# Shaping a nanobody against a methyl-accepting chemotaxis protein

The target is a methyl-accepting chemotaxis protein from Lactobacillaceae.

Target sequence: MKKNLMMVYGQTLSRTIADTEDVQKDLEPYYTKLKTAMDADKLSDLSDADFADIQSEFQDGTDRYLSYNDKLKKLQAPARFMGKHQTLKHAYDTYANACQTMTDSLNVKEHTVDTKKFAQAEADQNEAMDRIIRLIQTIMSTNA

Starting nanobody, numbered sequentially and not by an antibody scheme: EVQLVESGGGLVQAGGSLRLSCVASGIDIKNSALAWYRQPPGNERDWVATILGRYATYADSVKGRFTVSRDNAKNTLYLQMNSLEPEDTATYYCWDFVFGIWGQGTLVTVSS

Predicted complex (target, then binder):
């Protein structure tokens, strides 16, 4: 089947969201374990292995997000969506970099978290994801 | 070949509930961007809800009353409609973003 530009664009956007969701699902138990300990002021209850596993999984997830970021940067958008696609690329870039900042807030050697950096990265991730979803919804509605 | 088939429409009293189904074939809904639209009698087709991964978004008029979900094993998209009002009367369609495919629609009539 011969694919047109809009079909390739839509498949790539849909796959990127699905792949991003898969990373979020893979990270959920590690994020929950860390966040629960942070909020309870019980980071000292995490073992050396637990802390190292959390950091390793966060970095693996961030690397996956960065690869999807690169894919979006290379993606050709249909002319009518070029402006929205530029905004979408910037929002995803912000999301992926915020995930890297969150990963970097963990100090595995000291068993500490830079809580200010972590909180800002969390806020940036949430804000960027909201923007990504709204942009894709707008592209979908325009194409419907 | 990609097909979407809606079902579950019917006549319901105001305040009641219905669950609509959209069975997909030829695509894997796990990796798809899907939406519900509705067309009230004599009116344009209006957006109702979208599901992108685990992210659901809703039109303001249905927020808090409608819930979109999917069952990947059954390749089926759902729309749970609660606290139905007469203005919810419409033909409801599911829509696939990638292929631009519409289902045939299922009629929902909400009586007072």
């Amino acid at each position: 089947m011969k694919k047109n530009l809009m079909m390739v664009y839509g498949q790539t956007l849909s796959r990127t969201i699905a792949d991003t969701e898969d990373v979020q699902k893979d990270l959920e138990p590690y994020y929950t374990k860390l966040k629960t300990a942070m909020d309870a002021d019980k980071l000292s209850d995490l073992s050396d292995a637990d802390f190292a596993d959390i950091q390793s999984e966060f970095q693996d997830g961030t690397d996956r997000y960065l690869s999807y970021n690169d894919k979006l940067k290379k993606l050709q958008a249909p002319a009518r969506f070029m402006g929205k696609h530029q905004t979408l690329k910037h929002a995803y870039d912000t999301y992926a970099n915020a995930c890297q900042t969150m990963t970097d807030s963990l100090n595995v050697k000291e068993h500490t978290v830079d809580t200010k950096k972590f909180a800002q990265a969390e806020a940036d991730q949430n804000e960027a994801m909201d923007r990504i979803i709204r942009l894709i919804q707008t592209i979908m509605s325009t194409n419907a | 070949e990609v097909q979407l088939v809606e079902s579950g429409g019917g006549l319901v009293q105001a305040g009641g509930s219905l669950r609509l189904s959209c069975v997909a074939s030829g695509i894997d809904i796990k990796n798809s961007a899907l939406a519900w639209y509705r067309q009230p009698p004599g009116n344009e087709r209006d957006w109702v809800a979208t599901i992108l991964g685990r992210y659901a978004t809703y039109a303001d008029s249905v927020k808090g009353r409608f819930t979109v979900s999917r069952d990947n094993a059954k390749n089926t998209l759902y729309l749970q409609m609660n606290s139905l009002e007469p203005e919810d009367t419409a033909t409801y369609y599911c829509w696939d973003f990638v292929f631009g495919i519409w289902g045939q629609g299922t009629l929902v009539t909400v009586s007072s």

All structures here, and all verdicts on whether a substitution helps, harms or preserves binding, come from computation and not from measurement.

## 1. Tyr55 and Phe99

The first mutant has leucine in place of the binder's Tyr55 and asparagine in place of Phe99, and it ranks far lower than the parent sequence, here the starting design. In the parent, Tyr55 of CDR2 hydrogen-bonds to the target's Gln24 and lies against Met129 and Ile133, while Phe99 of CDR3 rests on the target's Met7. The mutant cannot be placed reliably on the target. Removing both aromatic rings plausibly costs nonpolar contact, but the blame cannot be divided between them.

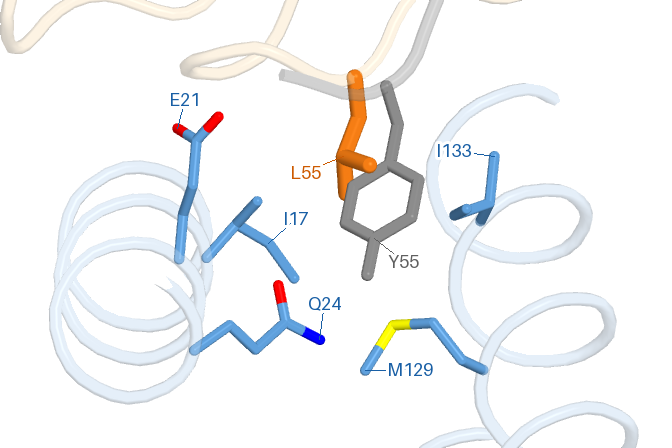
Leucine in place of Tyr55 near the target's Gln24, Met129 and Ile133, with the old side chain gray, the new one orange and target residues blue. Here and below, any dashes link polar atoms that lie close in one sampled model; the text counts only contacts that most of the models share.

## 2. Phe97 and Val98

With leucine in place of Phe97 and phenylalanine in place of Val98, predicted affinity is much lower. The parent's Phe97 reaches across the target's Met6, Gly10, Ile139, Met140 and Asn143, and Val98 sits against Gly10 and Gln11. No dependable complex emerges for this CDR3 mutant. Leucine may cover too little surface, phenylalanine may crowd the helix, or both.

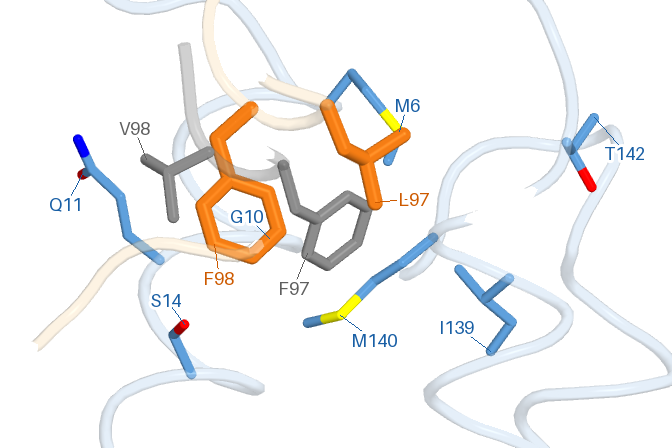
Leucine in place of Phe97 and phenylalanine in place of Val98, with the target's Met6, Gly10, Gln11, Ile139 and Met140.

## 3. Thr50

Leucine in place of Thr50 ranks lower. Both side chains touch the target's Gln137 and Met140 from CDR2, so the contacts do not explain the drop. The shorter threonine may simply fit better.

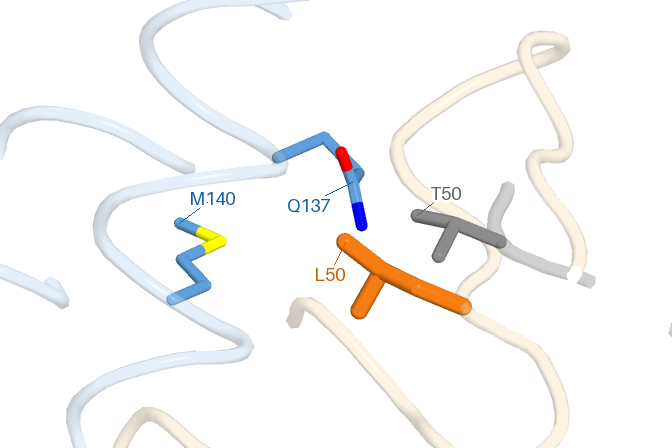
Leucine in place of Thr50 beside the target's Gln137 and Met140.

## 4. Gly53

Tryptophan in place of Gly53 leaves predicted affinity about the same, and the parent sequence is kept. This CDR2 glycine only grazes the target's Ile17 and Glu21. Tryptophan lies against both, reaches Ile133 and hydrogen-bonds to Glu21. There is evidently room for a large ring, but extra contact need not bring a gain, perhaps because the loop gives up glycine's flexibility in exchange.

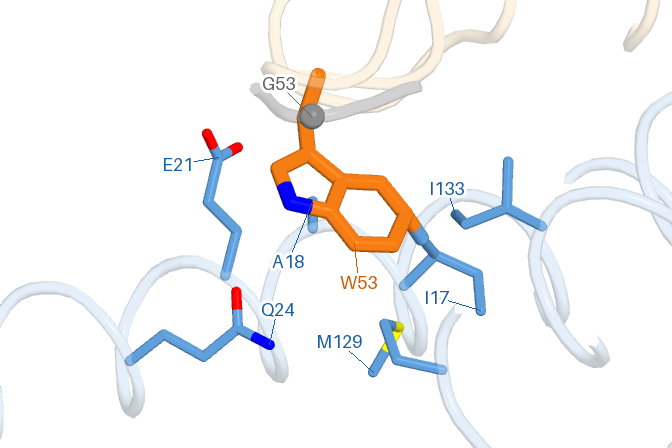
Tryptophan in place of Gly53 with the target's Ile17, Glu21 and Ile133.

## 5. Val98

The mutant with alanine in place of Val98 ranks higher and becomes the parent sequence. Alanine keeps valine's contacts with the target's Gly10 and Gln11. Elsewhere, the backbone of the binder's Ala33 gains a hydrogen bond to the target's Ser14, and Phe99 gains contact with Gln11.

A glycine in a helix leaves a flat patch that a partner can approach closely. Trimming valine to a single methyl group probably lets CDR3 settle nearer, which would also fit the poor showing of mutant 2, with its phenylalanine here.

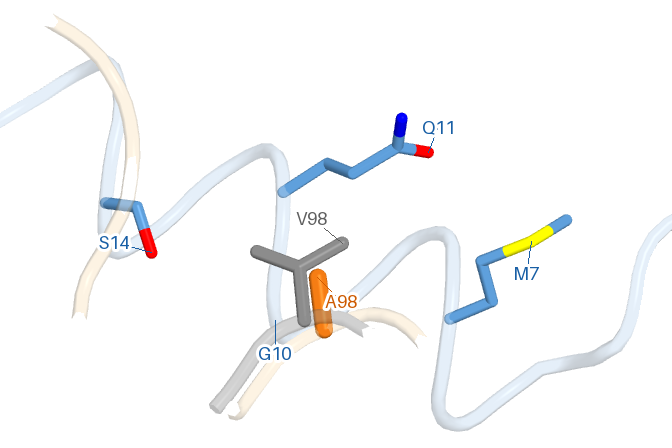
Alanine in place of Val98 with the target's Gly10, Gln11 and Ser14.

## 6. Tyr55

Predicted affinity is lower with glycine in place of Tyr55. The tyrosine ring covers the target's Met129 and Ile133, whereas glycine merely brushes Glu21. Other contacts go too: the binder's Lys30 loses a salt bridge to Asp22, Leu52 leaves Ile133, and Arg54 loses a hydrogen bond to Gln24. The target's Ser14 picks up backbone hydrogen bonds from the binder's Asn31 and Ser32 and contact with Leu52, but these do not compensate. The ring seems to help position its neighbours.

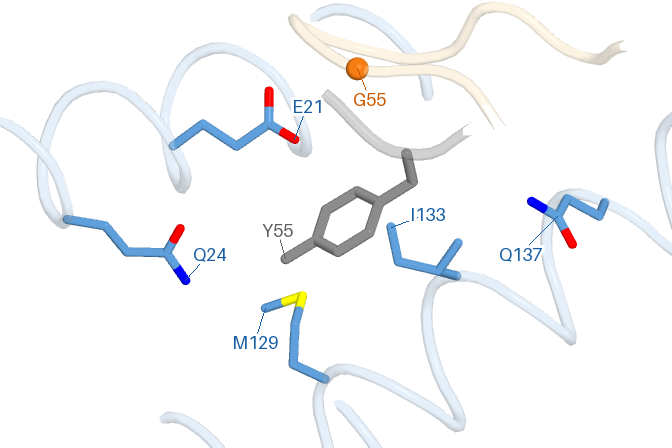
Glycine in place of Tyr55 near the target's Glu21, Met129 and Ile133.

## 7. Leu34 and Phe97

Isoleucine in place of Leu34, together with glutamate in place of Phe97, ranks far lower. Leu34 of CDR1 hardly reaches the target's Met140, while Phe97 now touches Leu13 as well as its earlier partners. The mutant has no trustworthy binding position. Glutamate is the likelier culprit, since burying a charge among methionines, leucine and isoleucine is costly, but the paired substitutions leave this unproven.

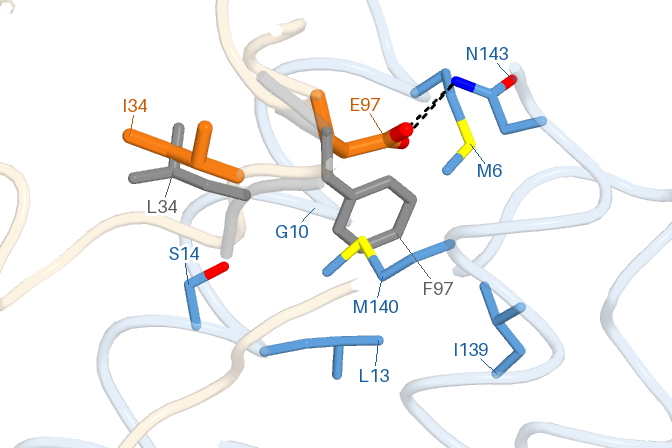
Glutamate in place of Phe97 and isoleucine in place of Leu34, with the target's Met6, Leu13, Ile139 and Met140.

## 8. Leu52

Glutamine in place of Leu52 gives a lower predicted affinity. In the parent sequence, this CDR2 leucine nestles among the target's Ile17, Ile133 and Ile136. Glutamine keeps Ile17 but trades the others for contact with Ser14 and a hydrogen bond to its backbone. That bond appears to be poor compensation for leaving a hydrophobic cluster.

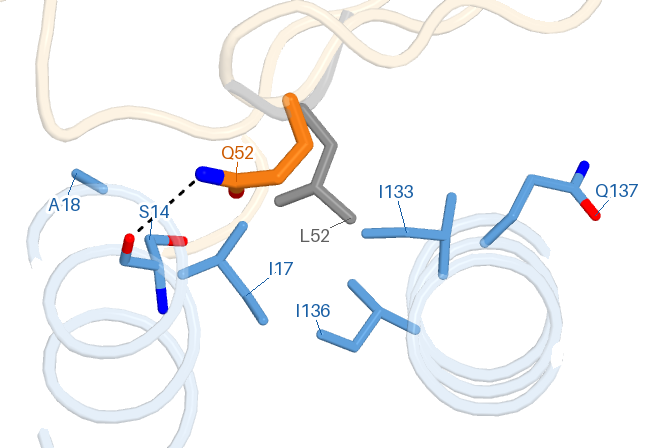
Glutamine in place of Leu52 with the target's Ser14, Ile17, Ile133 and Ile136.

## 9. Tyr55

This mutant carries serine in place of Tyr55 and ranks lower. Serine hydrogen-bonds to the target's Glu21 but gives up Met129 and Ile133. As with glycine, the binder's Lys30, Leu52 and Arg54 lose their links to Asp22, Ile133 and Gln24, respectively. The repeated pattern suggests that a hydroxyl group cannot stand in for the bulk of the ring.

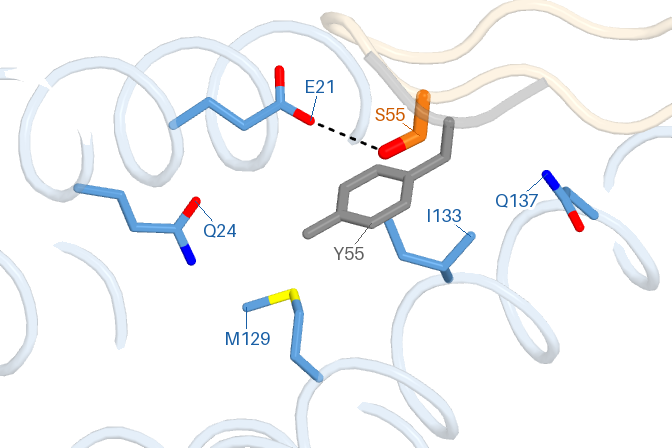
Serine in place of Tyr55 near the target's Glu21, Met129 and Ile133.

## 10. Phe97 and Phe99

With tyrosine in place of Phe97 and leucine in place of Phe99, the design ranks below the parent sequence. Tyr97 touches the target's Met140 and Ser141 and makes a backbone hydrogen bond with Asn143, but leaves Met6, Gly10, Leu13 and Ile139. Leu99 keeps Met7 and loses Gln11. The binder's Thr50 and Trp95 also come away from Met140, and Trp95 from Asn143.

Tyrosine's hydroxyl may be unwelcome in the largely nonpolar site that phenylalanine occupies, although the leucine could contribute to the loss as well.

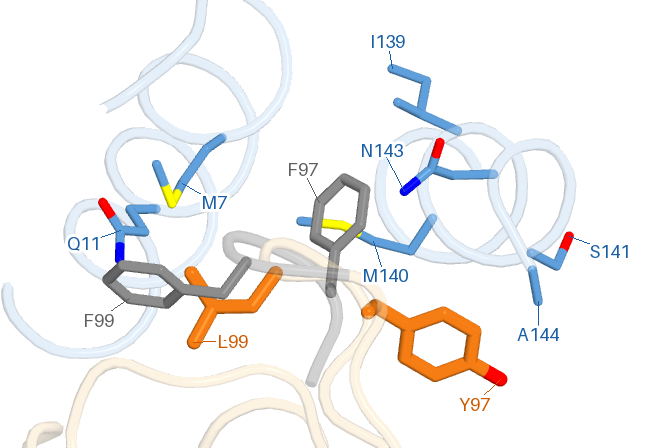
Tyrosine in place of Phe97 and leucine in place of Phe99, with the target's Met7, Gln11, Met140, Ser141 and Asn143.

## 11. Phe99

Tryptophan in place of Phe99 ranks about level with the parent sequence and is not carried forward. The larger ring stays on the target's Met7 and exchanges Gln11 for Met1. Either aromatic residue appears able to cover this methionine.

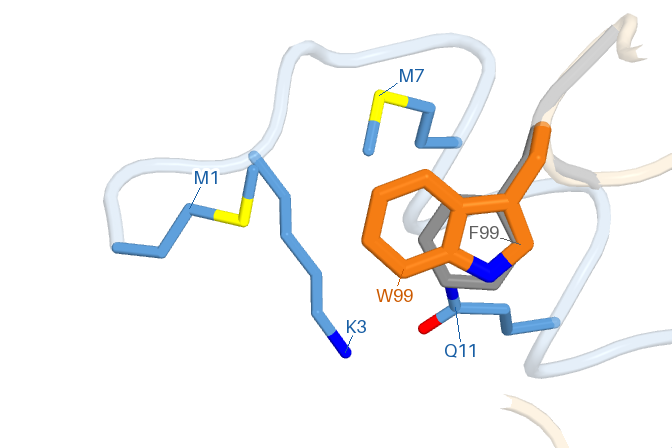
Tryptophan in place of Phe99 with the target's Met1, Met7 and Gln11.

## 12. Leu52

Predicted affinity is far lower with tyrosine in place of Leu52. Where leucine fits among the target's Ile17, Ile133 and Ile136, the tyrosine mutant yields no reliable arrangement. Its long, rigid ring is probably too big for the space. Together with the glutamine result, this suggests that both size and nonpolar character matter here.

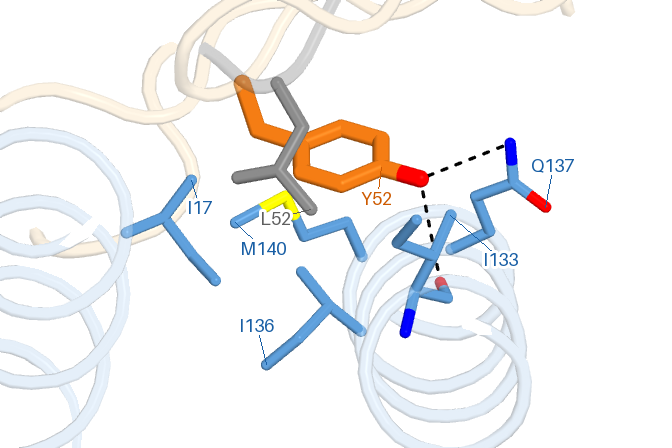
Tyrosine in place of Leu52 near the target's Ile17, Ile133 and Ile136.

## 13. Arg54

Serine in place of Arg54 ranks higher, and this mutant takes over as the parent sequence. The CDR2 arginine lies against the target's Glu21, bonds to it through the backbone and hydrogen-bonds to Gln24. Serine keeps the backbone bond, lets go of Gln24 and adds its own hydrogen bond to Glu21.

Arginine might seem the natural partner for glutamate, but no salt bridge is modelled between them. A short hydroxyl side chain may satisfy Glu21 at less cost than immobilizing a long, flexible one.

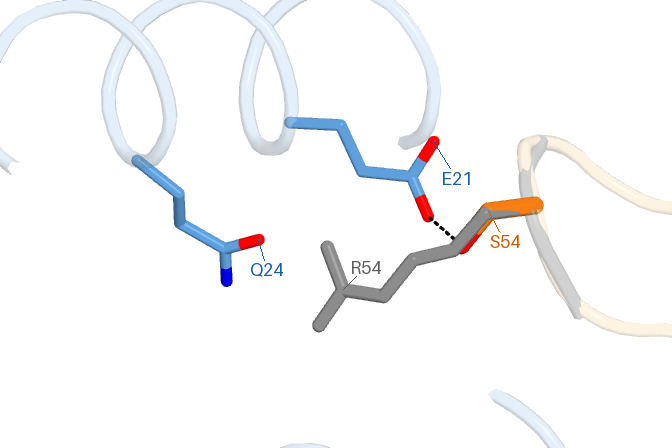
Serine in place of Arg54 with the target's Glu21 and Gln24.

## 14. Asn31 and Gly100

Tyrosine in place of Asn31, combined with glutamine in place of Gly100, leaves the ranking essentially unchanged, so neither is adopted here. In CDR1, Tyr31 preserves asparagine's backbone hydrogen bond to the target's Ser14 and its contact with Arg15, and extends to Ala18. In CDR3, Gln100 reaches the target's Met6, where glycine has no lasting partner. The binder's Leu52 also gains contact with Ser14. The substitutions may each be neutral, or their effects may cancel.

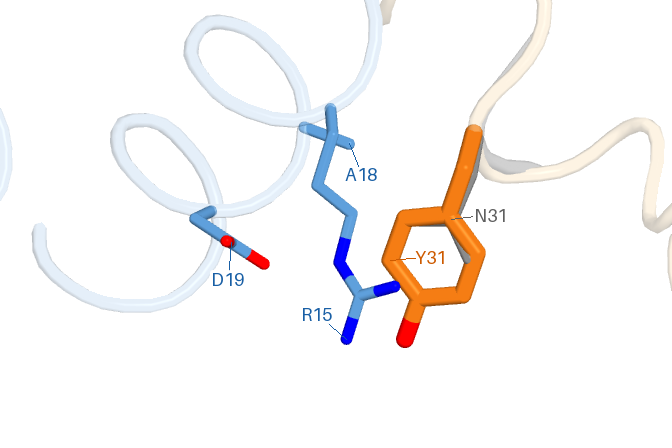
Tyrosine in place of Asn31 with the target's Arg15, Ala18 and Asp19.

## 15. Thr57

With lysine in place of Thr57, predicted affinity is much the same, and the parent sequence stays. The CDR2 threonine skims the target's Gln137, and lysine rests on it more fully. This position seems peripheral enough that the added length and charge matter little.

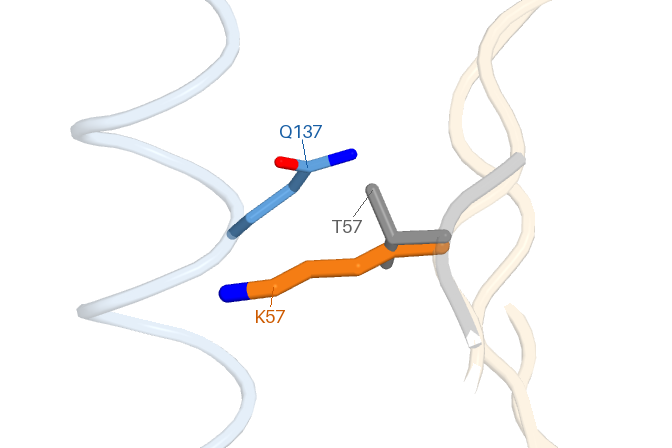
Lysine in place of Thr57 beside the target's Gln137.

## 16. Asn31 and Ala56

The mutant with tyrosine in place of Asn31 and threonine in place of Ala56 ranks higher, and both substitutions are kept. Tyr31 again retains the target's Ser14 and Arg15 while adding Ala18, and the binder's Leu52 again gains Ser14. Position 56, in CDR2, makes no persistent target contact as either residue.

The same gains appear in mutant 14 without an improvement, so contacts alone do not explain this result. Threonine might steady CDR2, or Gln100 might have masked a benefit from tyrosine. Neither substitution is tested alone, so the credit belongs to the pair.

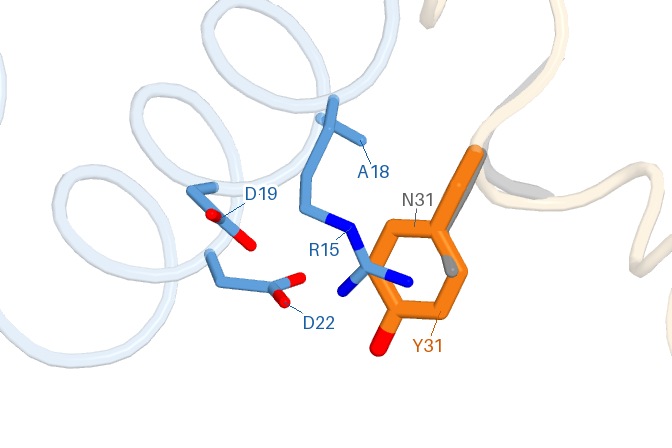
Tyrosine in place of Asn31 with the target's Arg15, Ala18 and Asp22.

## What this target wants from a binder

The best design is mutant 16, which carries Tyr31, Ser54, Thr56 and Ala98. It ranks far higher than the starting nanobody, and its interface is predicted with confidence.

Final sequence: EVQLVESGGGLVQAGGSLRLSCVASGIDIKYSALAWYRQPPGNERDWVATILGSYTTYADSVKGRFTVSRDNAKNTLYLQMNSLEPEDTATYYCWDFAFGIWGQGTLVTVSS

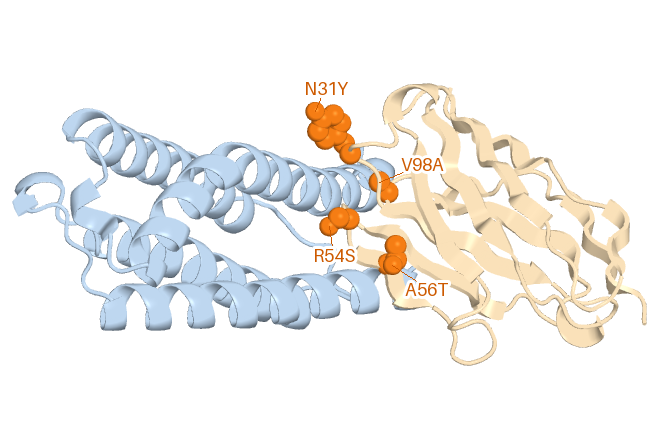
The whole final complex, with the target pale blue, the binder pale orange and the side chains that differ from the start as orange spheres.

The predictions favor well-fitted nonpolar side chains against the target's helices. In CDR2, that means leucine at position 52 for the target's Ile17, Ile133 and Ile136, and tyrosine at 55 to cover Ile133. In CDR3, they favor keeping phenylalanine at 97 among the target's Met6, Gly10, Ile139 and Met140, although every replacement there comes with a second substitution. Position 98 does best small, against the target's Gly10 and Gln11, while 99 accepts phenylalanine or tryptophan over Met7. The binder's Ala33, Tyr37 and Trp95 complete the contact around the target's Met140 to Ala144 but are never varied.

On the polar side, the predictions favor serine at 54 for the target's Glu21, with the binder's Lys30 remaining paired with Asp22. Tyr31, lying on the target's Arg15 and Ala18, is favored in combination with Thr56.

The changes to avoid, by these predictions, are glutamine or tyrosine at 52, a tiny residue at 55, leucine at 50, and probably bulk at 98 or a polar group at 97. Larger side chains at 53 and 57 add contact without raising predicted affinity, so fit appears to count for more than the amount of surface touched.